A tyrosine sits at the end of this target's last strand, on the edge of a sheet whose face mixes charged side chains with small hydrophobic patches. The protein is a DUF4279 domain-containing protein from an unclassified Enterococcus, and the sequence used here may be just one domain of it.

Target: MEKSSVVIEVKIVGDILDTKVISEYLGVTPTYQFTKGEYYQKKTMPVSKVRSFSLWSKEIGKEYTYDSSDLLDKAIKFISEKKVGLSKVAEKYDCEVTMEIVLGIEEGIVPSVVIEPNQSLILGELNITVDVDIYAYSL

The starting design was a 63-residue minibinder: MAEKYEAKMEAILSSPNLTPDEKREQMEEIVEDMAADGLGSYREVKREVNRFQAELLQELARR

Predicted structure:
């Protein structure tokens, strides 16, 4: 049975985004991306659907841990190193930039999440939302 | 929220056979599908999904 997990992603969402331009500005290949207007069809869908928005996402990492601080440090370092590119994206597009912290809970044991003042300042200066999502294997 | 999506989310979140990673992936697909069906913007749909998840988990804990 696996330990609880922490995943951190940087996600950029907007109506009309050229996700290739985002990748160029950041110098980063995304983990997951799509653009408004693309058709998609999952195995369970009887007909295809059309993307109603654009998304660019990069997974910073995944750790099986009860302390998110090391992975959070990596995410803040990534954001800091990419701050010029992120600023260009925010100037070019009407978009929302989010740092998502995803907790996968095993046996009810929740990892700690602590955001230090200097980390909060960096995120705030770049207008980055912090979003924490929690998924449990069982209650 | 459309009744079909509520049933799907309940099945995902209450499943004893899905890992947290699998639940996350399937719930993210629900958000994408609800947005594609015109049920709201990405952020609006995600907020609704988060509210439903909280309500369901609270109900299950009360058992």
């Amino acid at each position: 049975m696996e330990k609880s997990s922490v995943v951190i992603e940087v996600k950029i969402v907007g109506d009309i985004l050229d996700t290739k331009v985002i990748s160029e500005y950041l110098g980063v290949t995304p983990t997951y991306q799509f653009t408004k207007g693309e058709y998609y069809q999952k195995k369970t869908m009887p007909v295809s659907k059309v993307r109603s928005f654009s998304l660019w996402s990069k997974e910073i990492g995944k750790e099986y841990t009860y302390d998110s601080s090391d992975l959070l440090d990596k995410a803040i370092k990534f954001i800091s190193e990419k701050k010029v590119g992120l600023s260009k994206v925010a100037e070019k597009y009407d978009c929302e930039v989010t740092m998502e912290i995803v907790l996968g809970i095993e046996e009810g044991i929740v990892p700690s999440v602590v955001i230090e003042p200097n980390q909060s300042l960096i995120l705030g200066e770049l207008n980055i939302t912090v979003d924490v999502d929690i998924y449990a294997y069982s209650l | 929220m459309a009744e079909k999506y509520e049933a799907k989310m309940e099945a995902i979140l209450s499943s004893p056979n899905l890992t947290p990673d699998e639940k996350r992936e399937q719930m993210e697909e629900i958000v994408e599908d609800m947005a594609a069906d015109g049920l709201g913007s990405y952020r609006e749909v995600k907020r609704e999904v988060n509210r439903f998840q909280a309500e369901l988990l609270q109900e299950l804990a009360r058992r």

Nothing was measured in a lab: every structure was computed, and every outcome was a prediction drawn from the modelled interface.

The binder's second helix ran from that tyrosine, target Y135, across the sheet to a patch around target Y40, R51 and F53. Its third helix reached from target V13 to the C-terminal L139. Each variant was built on the best design so far, the parent sequence. All mutations are in the binder.

The first variant was Y42I/L57V, both in helix 3. Y42 had hydrogen-bonded to target K11 and rested against V13 and F53, while L57 leaned on target L139. The pair was predicted to underperform the parent sequence. No reliable pose emerged. Shorter, beta-branched side chains may have lost reach and suited the helix less well.

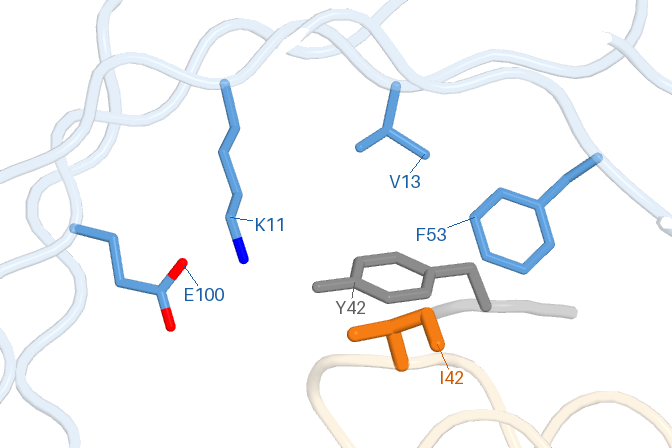
Y42I near target K11, V13 and F53, with the old side chain in gray, the new one in orange and target residues in blue. Throughout, dashed lines are the polar contacts of just the one model drawn; only those that persist from model to model count as bonds in the text.

Next came S15R/R43Y/K46I. S15, in a loop, had grazed target Y137, R43 had paired with target E96, and K46 had formed salt bridges with target E100, D131 and D133. In the prediction, the mutations appeared to impair binding. The model could not place the binder with confidence, plausibly because two positive charges facing acidic residues were gone.

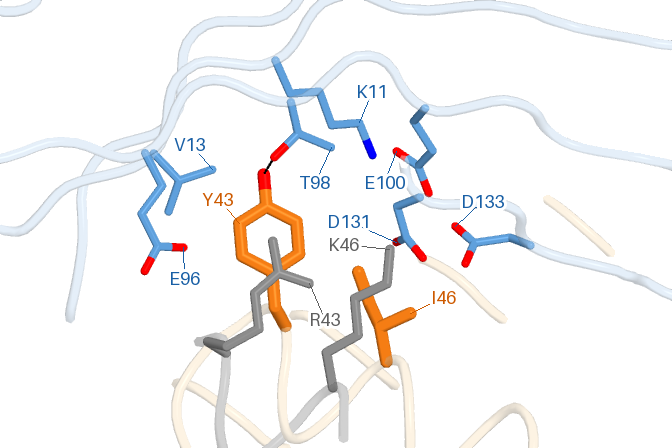
R43Y and K46I with target E96, T98, E100, D131 and D133.

In D33A/Q53N, the aspartate had engaged target Y40 and K42, and the glutamine had hydrogen-bonded to the backbone of target I134. Predicted affinity stayed about level, and the parent sequence was kept. A33 only brushed target K49, but N53 preserved the backbone bond and binder N50 found target D133. The aspartate's contacts seemed dispensable, or were offset.

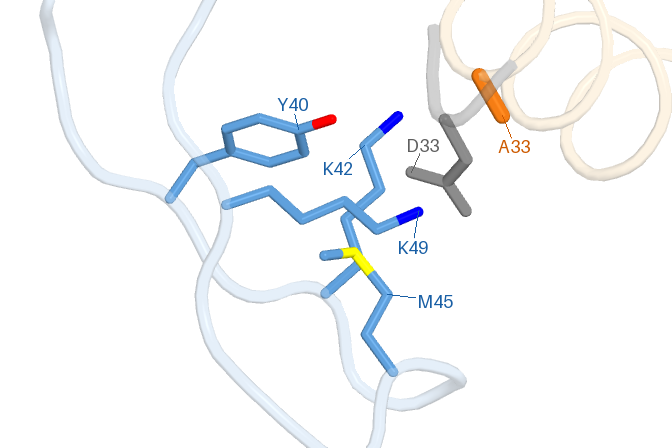
D33A beside target Y40, K42 and K49.

E29N/K46L changed a glutamate that had lain against target K42, along with the lysine facing the acidic cluster. Computed affinity went down, and no dependable pose remained. Leucine cannot pair with carboxylates, a likely cost, though E29N may have contributed.

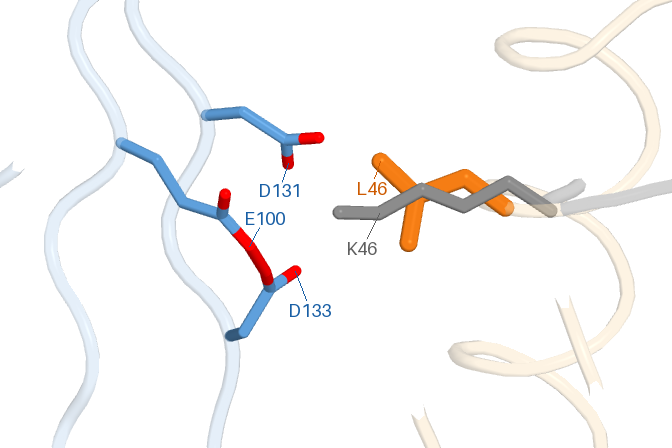
K46L facing target E100, D131 and D133.

P20T/E32A/A36H spanned helix 2. P20 had sat on target G104 and Y135 through Y137, E32 had touched target Y32, F34, K42 and R51, and A36 had lain against target Y40 and K49. The variant fell short of the parent sequence in the prediction. T20 hydrogen-bonded to target E106 and H36 to target R51 and S52, but A32 hardly reached anything. The new bonds may not have repaid the lost glutamate and reduced packing at position 20.

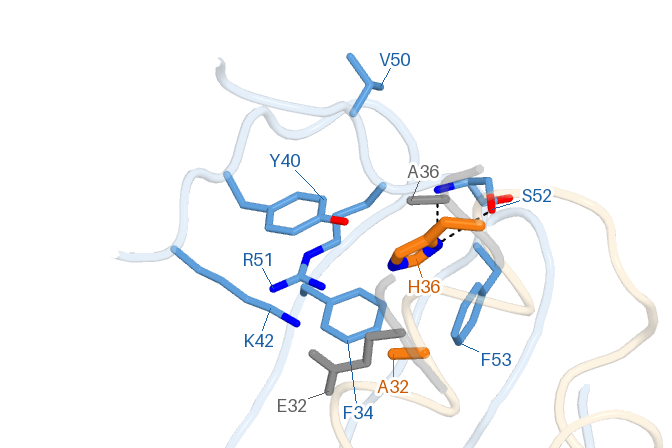
A36H and E32A among target F34, Y40, R51, S52 and F53.

R24L/Y42W/L57Q replaced an arginine that had paired with target E9 and lain over V102 and Y135, plus the residues contacting target F53 and L139. It appeared to impair modelled binding severely. With no trustworthy pose and three contact sites altered, no single cause could be assigned.

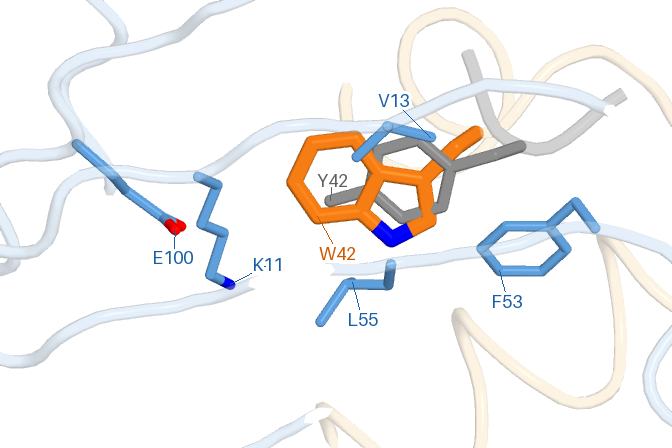
Y42W near target K11, V13, F53 and L55.

In L18R/D21N/E32R/K46Y, L18 had skimmed target Y137, while D21, E32 and K46 had held salt bridges to target K62, the K42/R51 pair and the acidic cluster, respectively. Predicted affinity moved sharply downward, and the binder found no convincing placement. Removing those pairings while pointing an arginine at a positive patch probably spoiled the charge match.

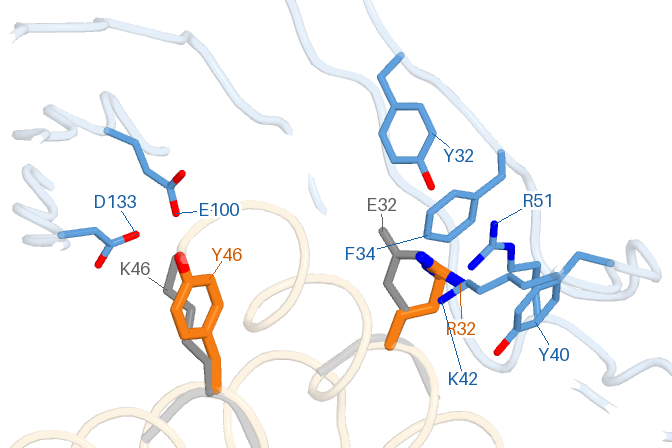
E32R and K46Y, laid onto the earlier design's pose, with target K42, R51, E100 and D133.

S15I/K23P/R43K/Q53F involved the light touch on target Y137 and the salt bridge to target E96. It also changed K23 and Q53, which had hydrogen-bonded to the target backbone at A136/Y137 and I134. The call on predicted affinity was down, without a credible pose. Proline could have distorted helix 2, and phenylalanine's side chain cannot supply glutamine's hydrogen bond.

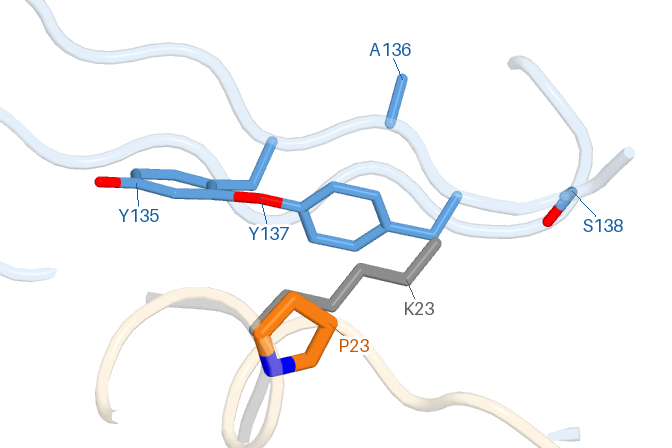
K23P next to target Y135, A136 and Y137.

L56S/L57A changed neighbors in helix 3. L56 had made no lasting target contact, and L57 had rested on target L139. This variant was predicted to outperform the parent sequence and took its place. S56 stayed clear of the target and A57 only grazed A136 and L139. Elsewhere, binder P20 gained a backbone hydrogen bond to target Y137, R24 paired with target E59, and N50 bonded to target D133. The binder may have settled differently, since the mutated residues' own contacts did not explain the gain.

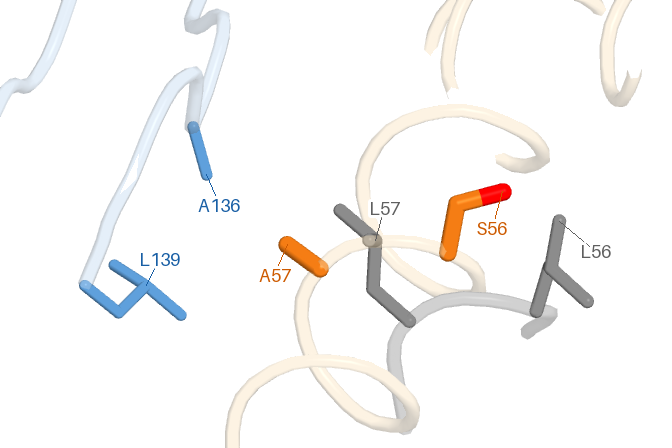
L57A and L56S near target A136 and L139.

P16R/R24N followed. P16 had no steady contact, whereas R24 had covered target V7, V102 and Y135 and paired with E9 and E59. The mutations appeared to weaken predicted binding. R16 just reached target Y137, and N24 kept the packing on target V102 and Y135 and hydrogen-bonded to the latter. Losing the salt bridges may have mattered in this setting, with binder E28 still near target E9.

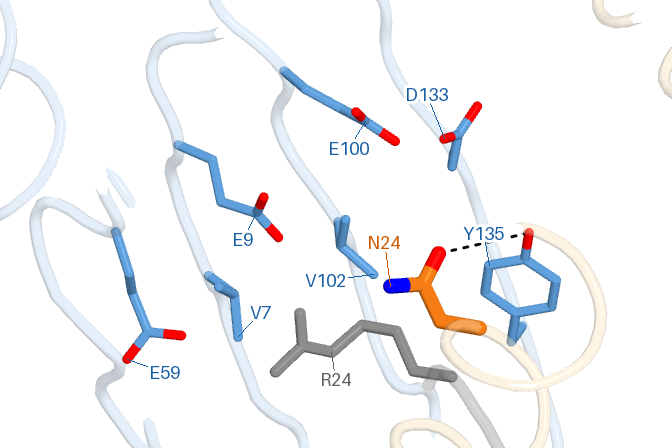
R24N with target E9, E59, V102 and Y135.

In P20F/A36D, the proline had packed and backbone-bonded against target Y137, and the alanine had lightly touched the region around target Y40 and S52. Modelled affinity moved downward. F20 lay on target V102, L103, G104 and Y135, away from Y137, while D36 bonded to target Y40 and S52 and paired with R51. These contacts looked reasonable and did not readily explain the drop, although the loss of Y137 may have counted.

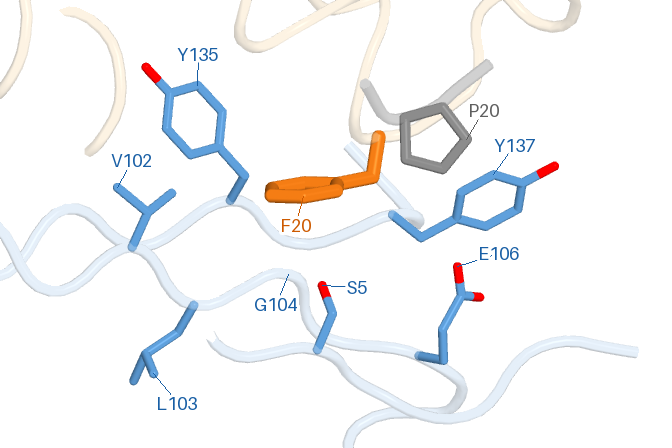
P20F with target V102, L103, G104, Y135 and Y137.

P16R/P20F/A35V/A57L changed the noncontacting P16, the P20 on target Y137, an A35 that met target S52 and F53, and an A57 that grazed target L139. Predicted affinity rose a long way, and this became the parent sequence. F20 now spread over target G104 through E106 and Y135 through Y137. V35 packed on target F53, the restored L57 met target I134 and L139, and R16 barely reached target Y137, to which binder L18 gained a backbone bond. Broader hydrophobic coverage was the likely benefit, but it belonged to the combination, as P16R and P20F had each appeared in a losing variant.

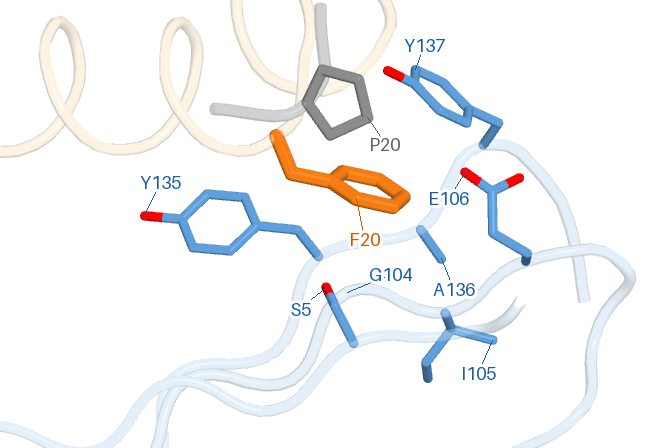
P20F with target G104, I105, E106, Y135, A136 and Y137.

In Y42E/L57V/A61S, Y42 had covered target V13 and F53, L57 had covered target I134 and L139, and A61 had touched L139 too. The variant was predicted to trail the parent sequence badly. E42 kept its neighbors and paired with target K11, and S61 stayed on target L139, but V57 touched only target A136. The new salt bridge probably could not offset a charge on a hydrophobic patch and thinner packing at the target's tail.

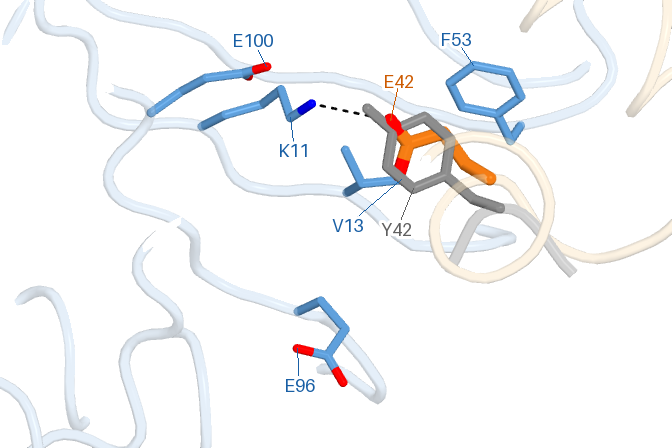
Y42E with target K11, V13 and F53.

F20P/R24H/D33E/R43K altered the broadly packed phenylalanine, R24's salt bridges to target E9 and E100, D33's to target K42 and K49, and R43's contact with target E96. It appeared to damage computed binding heavily. P20 lost target I105 and E106, H24 offered a hydrogen bond to target E100 but no salt bridge, and E33 barely met target K49, while K43 stayed on target E96. Less packing and fewer charge pairs likely added up.

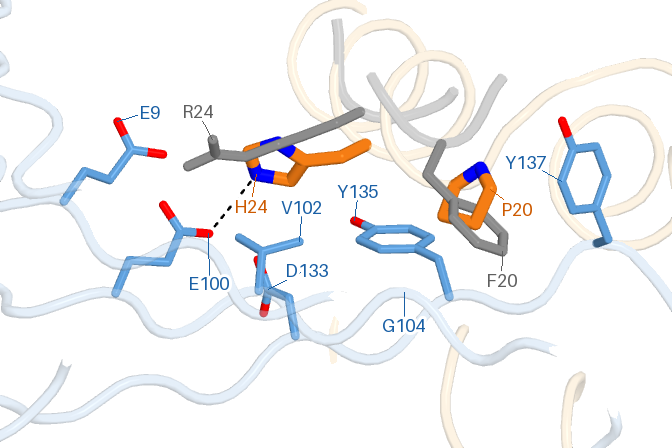
F20P and R24H with target E9, E100, G104, Y135 and Y137.

F20V/E32I/A36N/A61G changed the same phenylalanine, an E32 engaged with target Y40, R51 and F53, and alanines at target S52 and L139. Predicted affinity fell steeply. V20 reached only target G104 and Y137, I32 packed on target F34 and F53 with no salt bridge, and G61 lost contact. N36 hydrogen-bonded to target Y40 and S52, apparently too little to compensate.

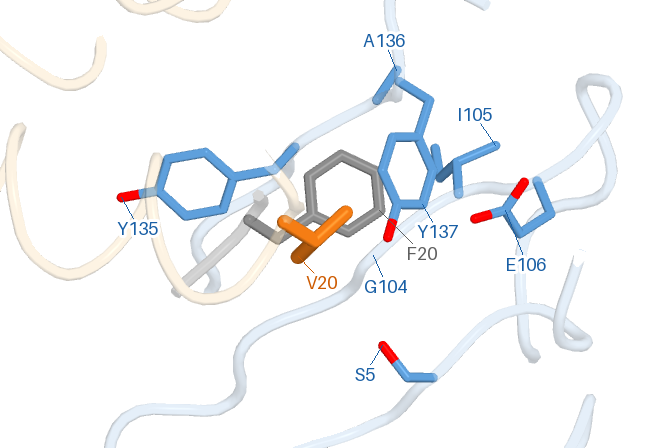
F20V with target G104, I105, E106, Y135, A136 and Y137.

Then came R24N/E28Q/A36D. R24 had paired with target E9 and E100 but sat near the like-charged K11. E28 had the reverse situation, and A36 had barely met target S52. The call on predicted affinity was up, making this the parent sequence. N24 hydrogen-bonded to target E9 and Y135, Q28 to target K11, and D36 to target Y40 and S52, with a salt bridge to R51. R24N and A36D had both been in losing variants, so context evidently mattered. Neutralizing positions 24 and 28 together may have kept polar contacts while removing repulsion from a strip of mixed charge.

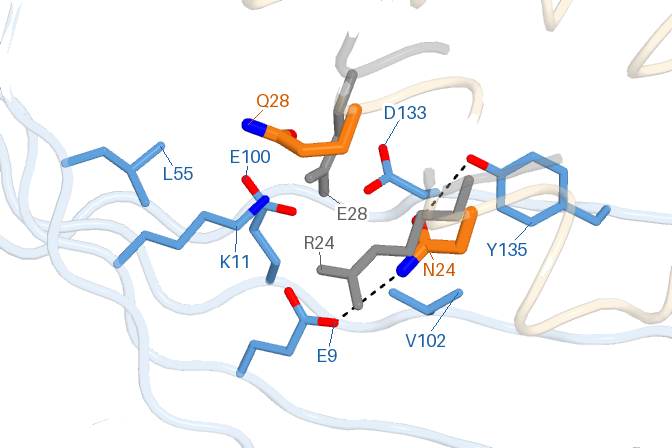
R24N and E28Q with target E9, K11, E100, V102 and Y135.

In Y5F/K46R/L57F/L60Q, Y5 had grazed target K49, K46 had paired with target D131 and D133, L57 had covered target I134 and L139, and L60 had covered target A136, Y137 and L139. The variant was predicted to underperform the parent sequence by a wide margin. R46 added a salt bridge to target E100, but F5 and Q60 made no steady contact and F57 touched only target A136. Lost packing on the target's tail was the likeliest cost.

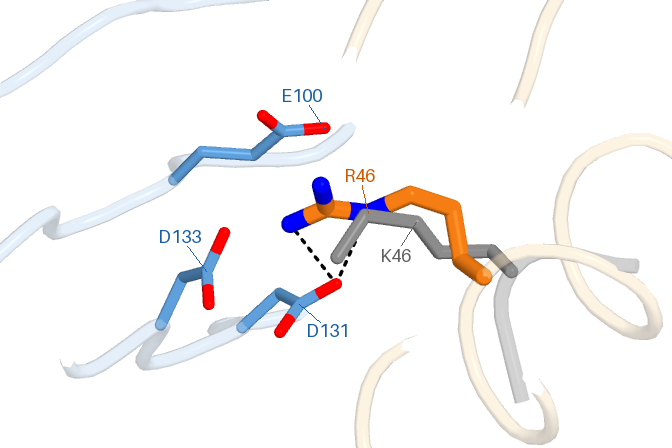
K46R facing target E100, D131 and D133.

The best design overall was therefore the R24N/E28Q/A36D variant, which carried P16R/P20F/R24N/E28Q/A35V/A36D/L56S relative to the start. It was predicted to bind far better than the starting design, with a confidently modelled interface.

Final design: MAEKYEAKMEAILSSRNLTFDEKNEQMQEIVEDMVDDGLGSYREVKREVNRFQAESLQELARR

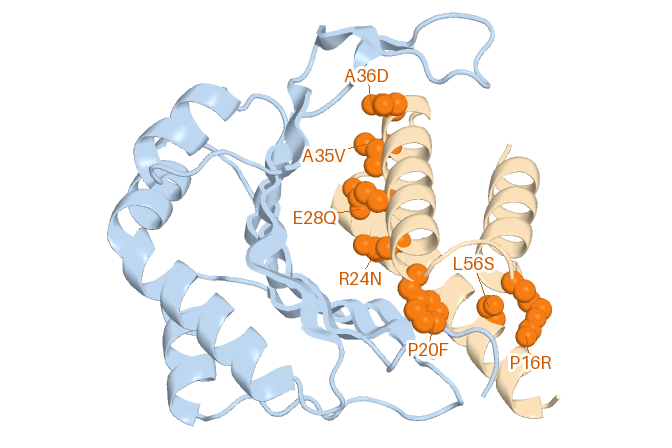
The final complex, with the target in pale blue, the binder in pale orange and side chains that differ from the start as orange spheres.

For this target, the predictions favored hydrophobic coverage of the last strand and tail. That meant phenylalanine at binder position 20, where it could span target G104 through E106 and Y135 through Y137, and leucines at 57 and 60 around target L139. Alanine was tolerated at 57, but valine, glutamine and phenylalanine appeared only in losing variants. Target F53 was well served by binder V35 and Y42, the latter also covering target V13.

The polar surface favored matching charges locally: binder K46 against target D131 and D133, R43 against target E96, and E32 and D36 against target R51. Where target E9, K11 and E100 crowded together, the best design used neutral amides at both 24 and 28.

The predictions argued against uncharged residues at 46, losing the glutamate at 32, shrinking F20, replacing Y42, and putting proline within helix 2 at position 23. Since every variant combined mutations, these preferences were inferred from sets, and several held only with the right partners.